# Editing a minibinder against 4-carboxymuconolactone decarboxylase

The target is the bacterial enzyme 4-carboxymuconolactone decarboxylase, or possibly one domain of it. The site combines a largely hydrophobic loop with neighbouring helices.

Target sequence: MADPVSLDRLPERQLADEKVEEYRGFYVELLGFVPPRIQARTELLARVDPELLAMQEEIRQHCMYPNCFDVKTAQLMLFGMLLVNLQDASRLHAIAAYRAGATFEELSAVVNLAFLFRGLSAANLGAEILQGIAKDVGKS

Starting binder, 81 residues: HRRITLAGLRRRFAAAGDDAEELRRILAQAMDLVLYNPKQANEAFALAQRVFDRLVAIGGLSGEEKENFRGFARFYREYIQ

Modelled complex:
Amino acid sequence: MADPVSLDRLPERQLADEKVEEYRGFYVELLGFVPPRIQARTELLARVDPELLAMQEEIRQHCMYPNCFDVKTAQLMLFGMLLVNLQDASRLHAIAAYRAGATFEELSAVVNLAFLFRGLSAANLGAEILQGIAKDVGKS
Amino acid sequence: HRRITLAGLRRRFAAAGDDAEELRRILAQAMDLVLYNPKQANEAFALAQRVFDRLVAIGGLSGEEKENFRGFARFYREYIQ
Repeated sequence: MADPVSLDRLPERQLADEKVEEYRGFYVELLGFVPPRIQARTELLARVDPELLAMQEEIRQHCMYPNCFDVKTAQLMLFGMLLVNLQDASRLHAIAAYRAGATFEELSAVVNLAFLFRGLSAANLGAEILQGIAKDVGKS
Repeated sequence: HRRITLAGLRRRFAAAGDDAEELRRILAQAMDLVLYNPKQANEAFALAQRVFDRLVAIGGLSGEEKENFRGFARFYREYIQ
């Protein structure tokens, strides 16, 4: 069990370790690992508000995996949504979309949509993200 | 709010020795740089790998923690392939 942040001032978990592992397992299924920010949130809430953690993860599972579109489409949509919010986490979803087969044309189209609804801040962040991906993958 | 920088993580790694708790903190923060910082991602990944290797060498990670990093490394490496 990974614990990237010291929690000395928090109570012990109020949830069985197996249940915490179950919630974290959904991220392993999606990404192949549990990002540190997700480890931190699940650990905190397992200690201070396990009912909220259960509700968060149940709602997420319901919304994140609709039957009507594939992983590539979901990740492109999440890239755009987080770009509109100017969240650096949008980069993770751009990479996930690319890994699922998204082209630079598709990724750029998402940046353009986010620009229409959030303005140049989203365009600038999106451009920086795609430039970074292009540089990374150009190295083969 | 203090920013985590690649340079700062490198200095902390150099000073950490075999302090497993500090090395685990550095590892998580390097992983965040890989995931969220397009300018430093490749160098942050190299640092994360070095921190992971030291943690393995000193027995500072559970089997589950090791598998989690391996999943992260596959995610990133497949991305740049």

The target's loop includes Phe33, followed by Pro36 and Arg37 in a helix, while another helix presents Arg91, Leu92, Ile95, Tyr98 and Arg99. All structures and changes in binding here come from prediction, not measurement.

Each round edits the incumbent, the best design so far, and edits carry forward only if the variant scores above it. Edited residues always belong to the binder.

## The hydrophobic patch and its outskirts

Round 1. What does D32S/F75E do? Asp32 rests against the target's Pro36, and Phe75 against its Leu31, Phe33, Leu92, Ile95 and Arg99.

Result: The variant scores below the incumbent and cannot be placed reliably on the target. A charge in this greasy patch is a likely cause, though the two edits are not separated.

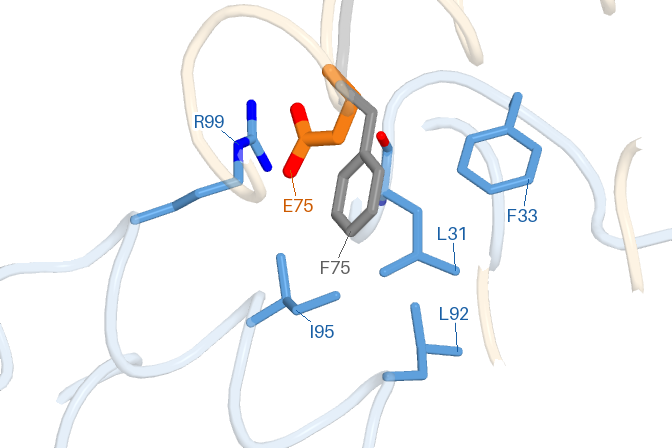
F75E overlaid on the earlier pose, with the old side chain gray, the new one orange, and target residues Leu31, Phe33, Leu92, Ile95 and Arg99 blue. Throughout, dashed lines are the polar contacts of just the one model drawn; the text goes by what most predictions agree on, which may be fewer bonds.

Round 2. How does L35I/Y79F fare? Leu35 touches target Phe33. Tyr79 lies against target Ile95, Tyr98, Arg99, Ile133 and Val137, and hydrogen-bonds to Asp136.

Result: It scores about level with the incumbent. Ile35 reaches target Leu92 as well as Phe33, while Phe79 keeps only Ile95, Tyr98 and Arg99. Gains and losses, here and elsewhere, may cancel.

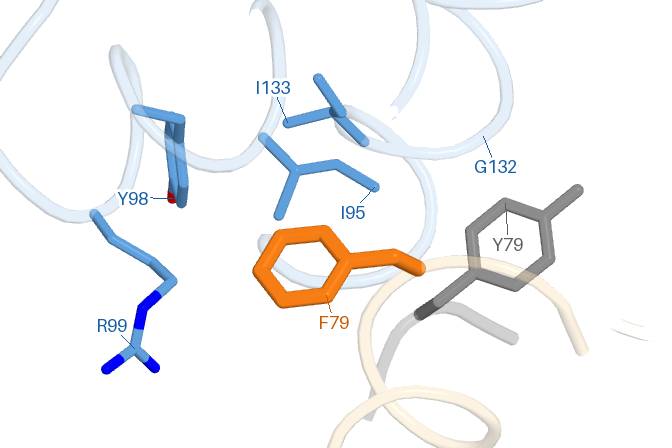
Y79F in the new pose, beside target Ile95, Tyr98, Arg99 and Ile133.

Round 3. What comes of I4K/R25M? Ile4, in a loop, has no lasting target contact, and Arg25 in helix 2 only grazes target Pro4.

Result: The variant scores far above the incumbent and replaces it. Neither new side chain holds on to the target, but the pose shifts. Binder Asp32 gains a salt bridge to target Arg37, and binder Glu21 meets target Ser6. Some contacts disappear, including binder Val34's backbone hydrogen bond to target Arg91. Contacts at the edited positions do not explain the gain, so the effect may be indirect.

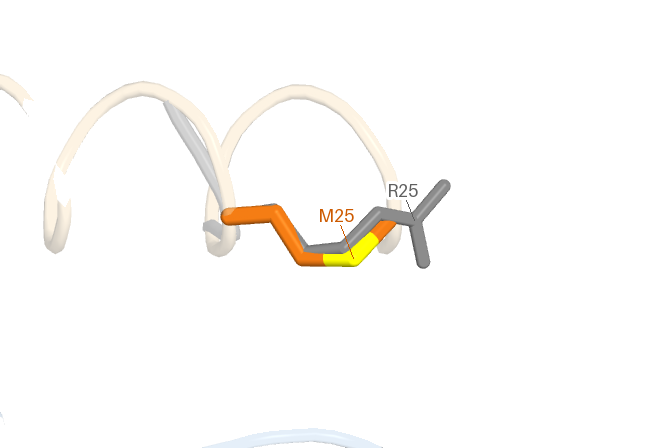
R25M in the new pose, with no target residue near enough to draw.

Round 4. With I4K/R25M carried forward, what does E67K/R77D change? Neither original residue, both in helix 4, steadily touches the target.

Result: The two designs roughly tie in silico. Lys67 stays clear and Asp77 merely brushes target Asp136 and Lys139, suggesting that these charges are peripheral.

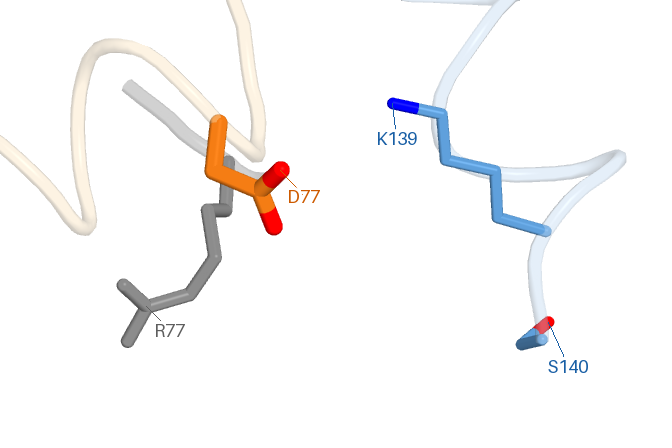
R77D near target Lys139 and Ser140.

## The binder's tyrosines and their neighbours

Round 5. What is the effect of D32E/Y79F? Asp32 touches target Pro36 and pairs with Arg37, while Tyr79 now rests on target Ile95, Tyr98 and Arg99.

Result: The pair underperforms in silico. Both new residues keep the same partners, so the contacts leave the drop unexplained. Y79F was part of a neutral pair earlier, which tentatively points to the longer glutamate, though the background differed.

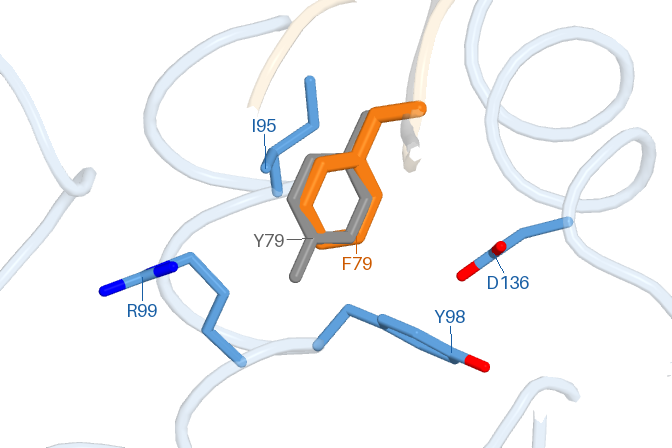
Y79F beside target Ile95, Tyr98, Arg99 and Asp136.

Round 6. How does Y36H/S62Y compare? Tyr36 in helix 2 nestles among target Arg37, Asp88, Ala89 and Leu92, and the binder's loop residue Ser62 touches target Ala2.

Result: It scores far below the incumbent, with no dependable binding arrangement. Smaller, more polar histidine may fill the tyrosine's space poorly, or the bulk at position 62 may interfere.

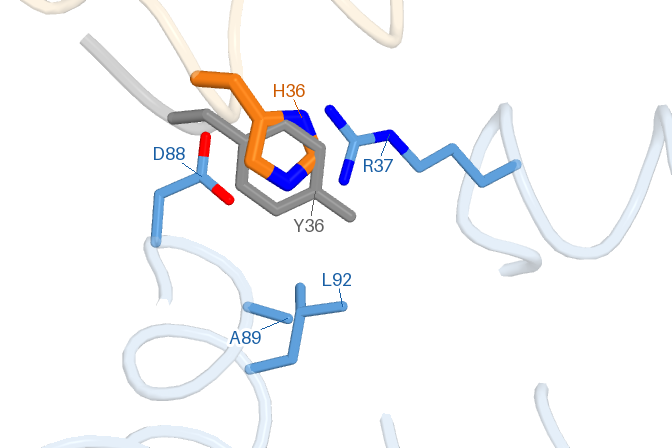
Y36H among target Arg37, Asp88, Ala89 and Leu92.

Round 7. What happens with L35P/Y79R? Leu35 leans on target Phe33, and Tyr79 on target Ile95, Tyr98 and Arg99.

Result: This variant heavily underperforms in silico, and its placement is uncertain. Proline may distort helix 2, while arginine would trade a ring for a positive charge near target Arg99.

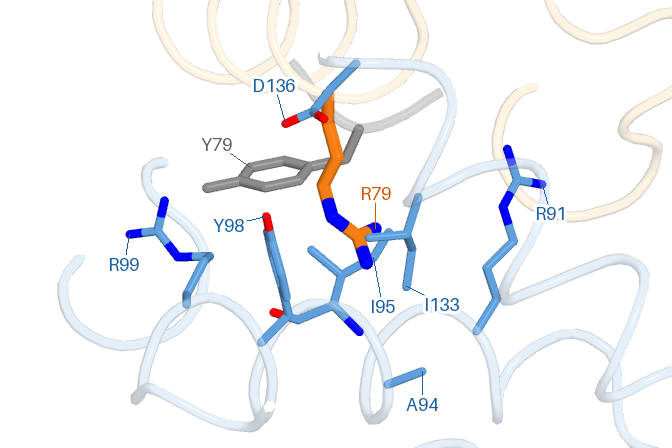
Y79R overlaid on the earlier pose, near target Arg91, Ile95, Tyr98 and Arg99.

Round 8. Where does A28R/Y79M land? Ala28 in helix 2 just reaches target Pro36, and Tyr79 covers target Ile95, Tyr98 and Arg99.

Result: It scores far below the incumbent, and no convincing complex emerges. Arginine may crowd target Pro36, or flexible methionine may be a poor substitute for a flat ring.

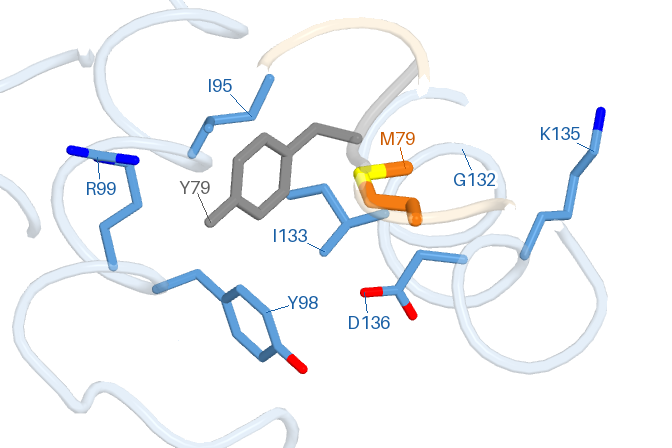
Y79M overlaid on the earlier pose, near target Ile95, Tyr98, Arg99 and Ile133.

## Around the target's Phe33 loop

Round 9. What does E21Y/F72V bring? Binder Glu21, in helix 2, touches target Ser6 and lies near the like-charged Asp8. Phe72 in helix 4 meets target Phe33.

Result: The variant underperforms by a wide margin in silico, without a trustworthy pose. Valine may be too short to reach Phe33 and is less suited to a helix, although E21Y could contribute.

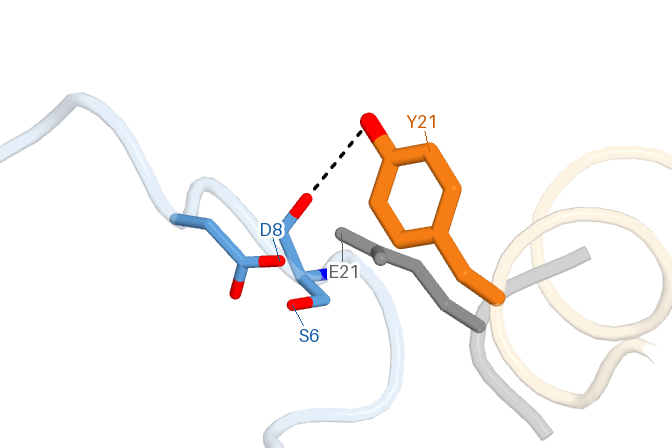
E21Y beside target Ser6 and Asp8.

Round 10. How does V34E/G71L do? Val34 lightly touches target Arg91, and Gly71 in helix 4 skims target Gly32 and Phe33.

Result: It scores far below the incumbent, and its position on the target is unresolved. Leucine may lack room against the loop, and glutamate may disturb packing around helix 2.

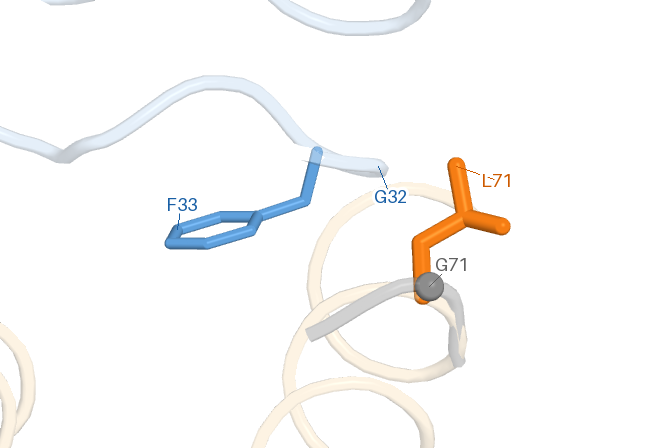
G71L beside target Gly32 and Phe33.

Round 11. What follows from E21H/D32Q? Binder Glu21 sits by target Ser6 and Asp8, and Asp32 touches target Pro36 while forming the salt bridge to Arg37.

Result: The variant scores on a par with the incumbent. His21 has no steady partner, and Gln32 still touches Pro36 and Arg37 without the charge pairing. The salt bridge seems dispensable, unless easing repulsion from target Asp8 offsets its loss.

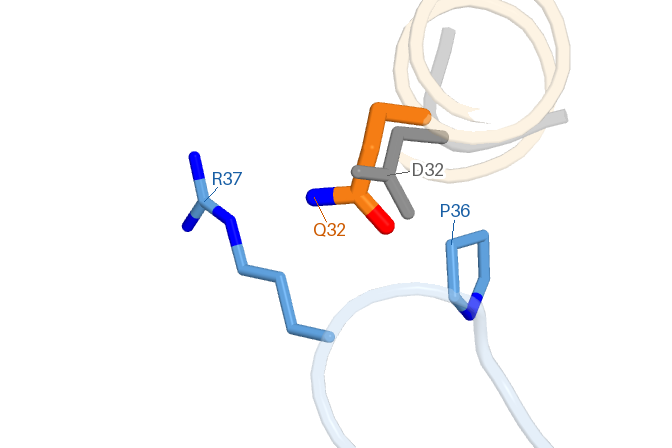
D32Q against target Pro36 and Arg37.

Round 12. What about E21W/F75S? Binder Glu21 contacts target Ser6, while Phe75 sits among target Leu31, Phe33, Leu92 and Ile95.

Result: In silico it underperforms sharply, yielding no reliable pose. Serine would leave the hydrophobic patch uncovered. Together with round 1, this suggests a need for nonpolar bulk at position 75, though neither round isolates it.

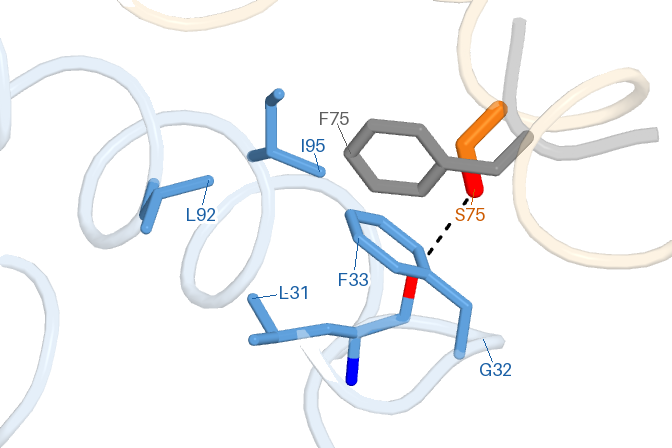
F75S among target Leu31, Phe33, Leu92 and Ile95.

Round 13. How does E65D/F72L perform? Glu65 in helix 4 brushes target Asp3 and Pro4, and Phe72 touches target Phe33.

Result: It scores below the incumbent. Asp65 hydrogen-bonds to target Gln39, binder Glu64 gains a salt bridge to target Arg24, and Leu72 still reaches Phe33, while binder Glu21 leaves target Ser6. These contacts offer no clear explanation, but leucine may match Phe33 less well than an aromatic ring does.

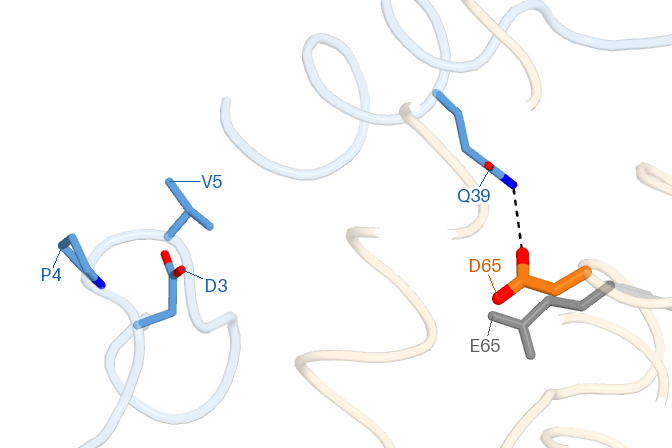
E65D near target Asp3, Pro4, Val5 and Gln39.

Round 14. What results from E21P/L35E? In helix 2, Glu21 touches target Ser6 and Leu35 touches target Phe33.

Result: The pair scores far below the incumbent and has no settled placement. Proline could disturb the helix, and glutamate would put a charge against a nonpolar ring.

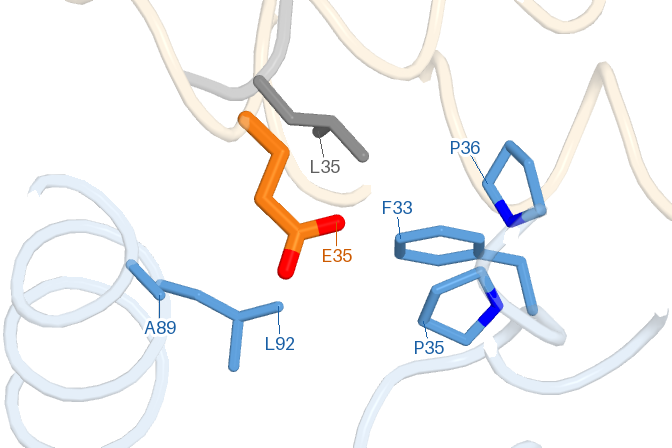
L35E near target Phe33, Pro35, Pro36 and Leu92.

## The flanks of the interface

Round 15. What does R24P/R77E do? Arg24 in the binder's helix 2 grazes target Pro4, and Arg77 has no steady target partner.

Result: It greatly underperforms in silico, leaving the complex ill defined. An acid at position 77 was tolerated in round 4, so proline disrupting the helix is the likelier cause.

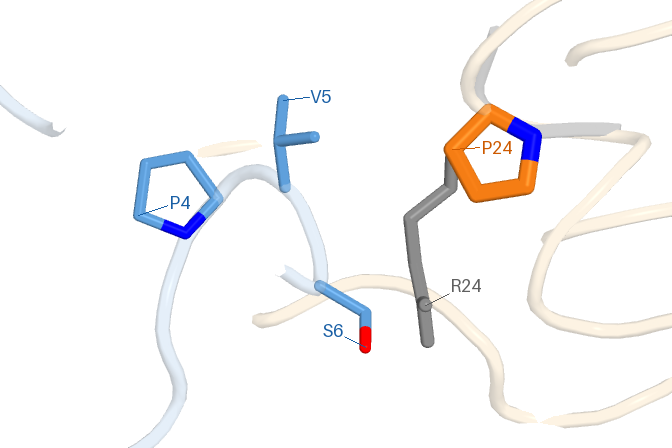
R24P overlaid on the earlier pose, near target Pro4, Val5 and Ser6.

Round 16. How does P38M/Q81R fare? Pro38 in helix 3 rests on target Arg91, and the terminal Gln81 faintly contacts target Lys135.

Result: The variant outperforms the incumbent in silico and takes its place. Met38 makes a backbone hydrogen bond to target Asp88 and lies against Arg91, Leu125, Glu128 and Ile129. Arg81 makes a backbone hydrogen bond to target Lys135 and also bonds to the backbone of Val137. Binder Val34 regains its bond to target Arg91. Methionine plausibly fills space between target helices while arginine secures the tail, but their shares are unknown.

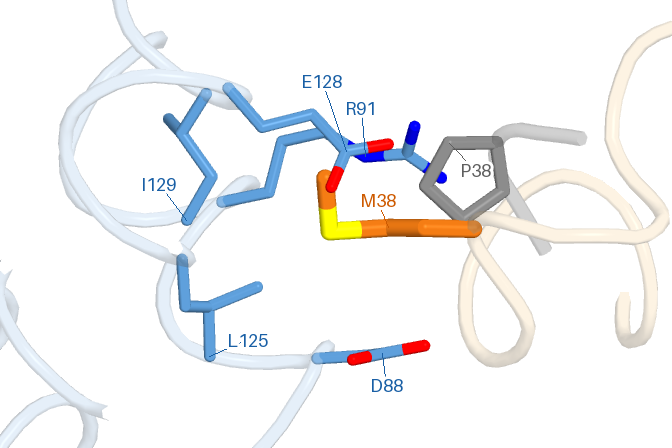
P38M among target Asp88, Arg91, Leu125, Glu128 and Ile129.

## The whole interface

The best design carries I4K/R25M/P38M/Q81R. It scores far above the start, and its interface is predicted with confidence.

Final sequence: HRRKTLAGLRRRFAAAGDDAEELRMILAQAMDLVLYNMKQANEAFALAQRVFDRLVAIGGLSGEEKENFRGFARFYREYIR

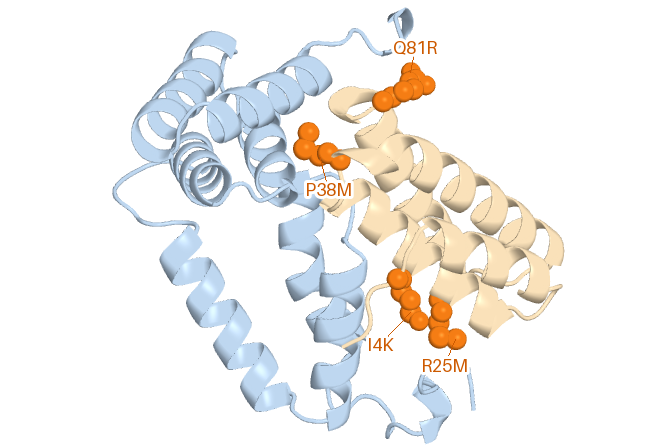
The final complex, with the target pale blue, the binder pale orange and the side chains of I4K/R25M/P38M/Q81R as orange spheres.

Because the edits came in pairs, preferences at single positions are inferences. The predictions favor a hydrophobic centre: leucine or isoleucine at binder position 35 and phenylalanine at 72 against target Phe33, with binder Phe75 spanning target Leu31, Phe33, Leu92 and Ile95. Around it they favor tyrosine at 36, an aromatic ring at 79, and aspartate or glutamine at 32. They also favor binder Met38 with Arg81, which extends the contact across the target's helices, and Lys4 with Met25, despite their lack of steady target contact.

They disfavor charged or small polar residues in the centre, smaller side chains at 72, bulk at 71 combined with charge at 34, and proline in helix 2.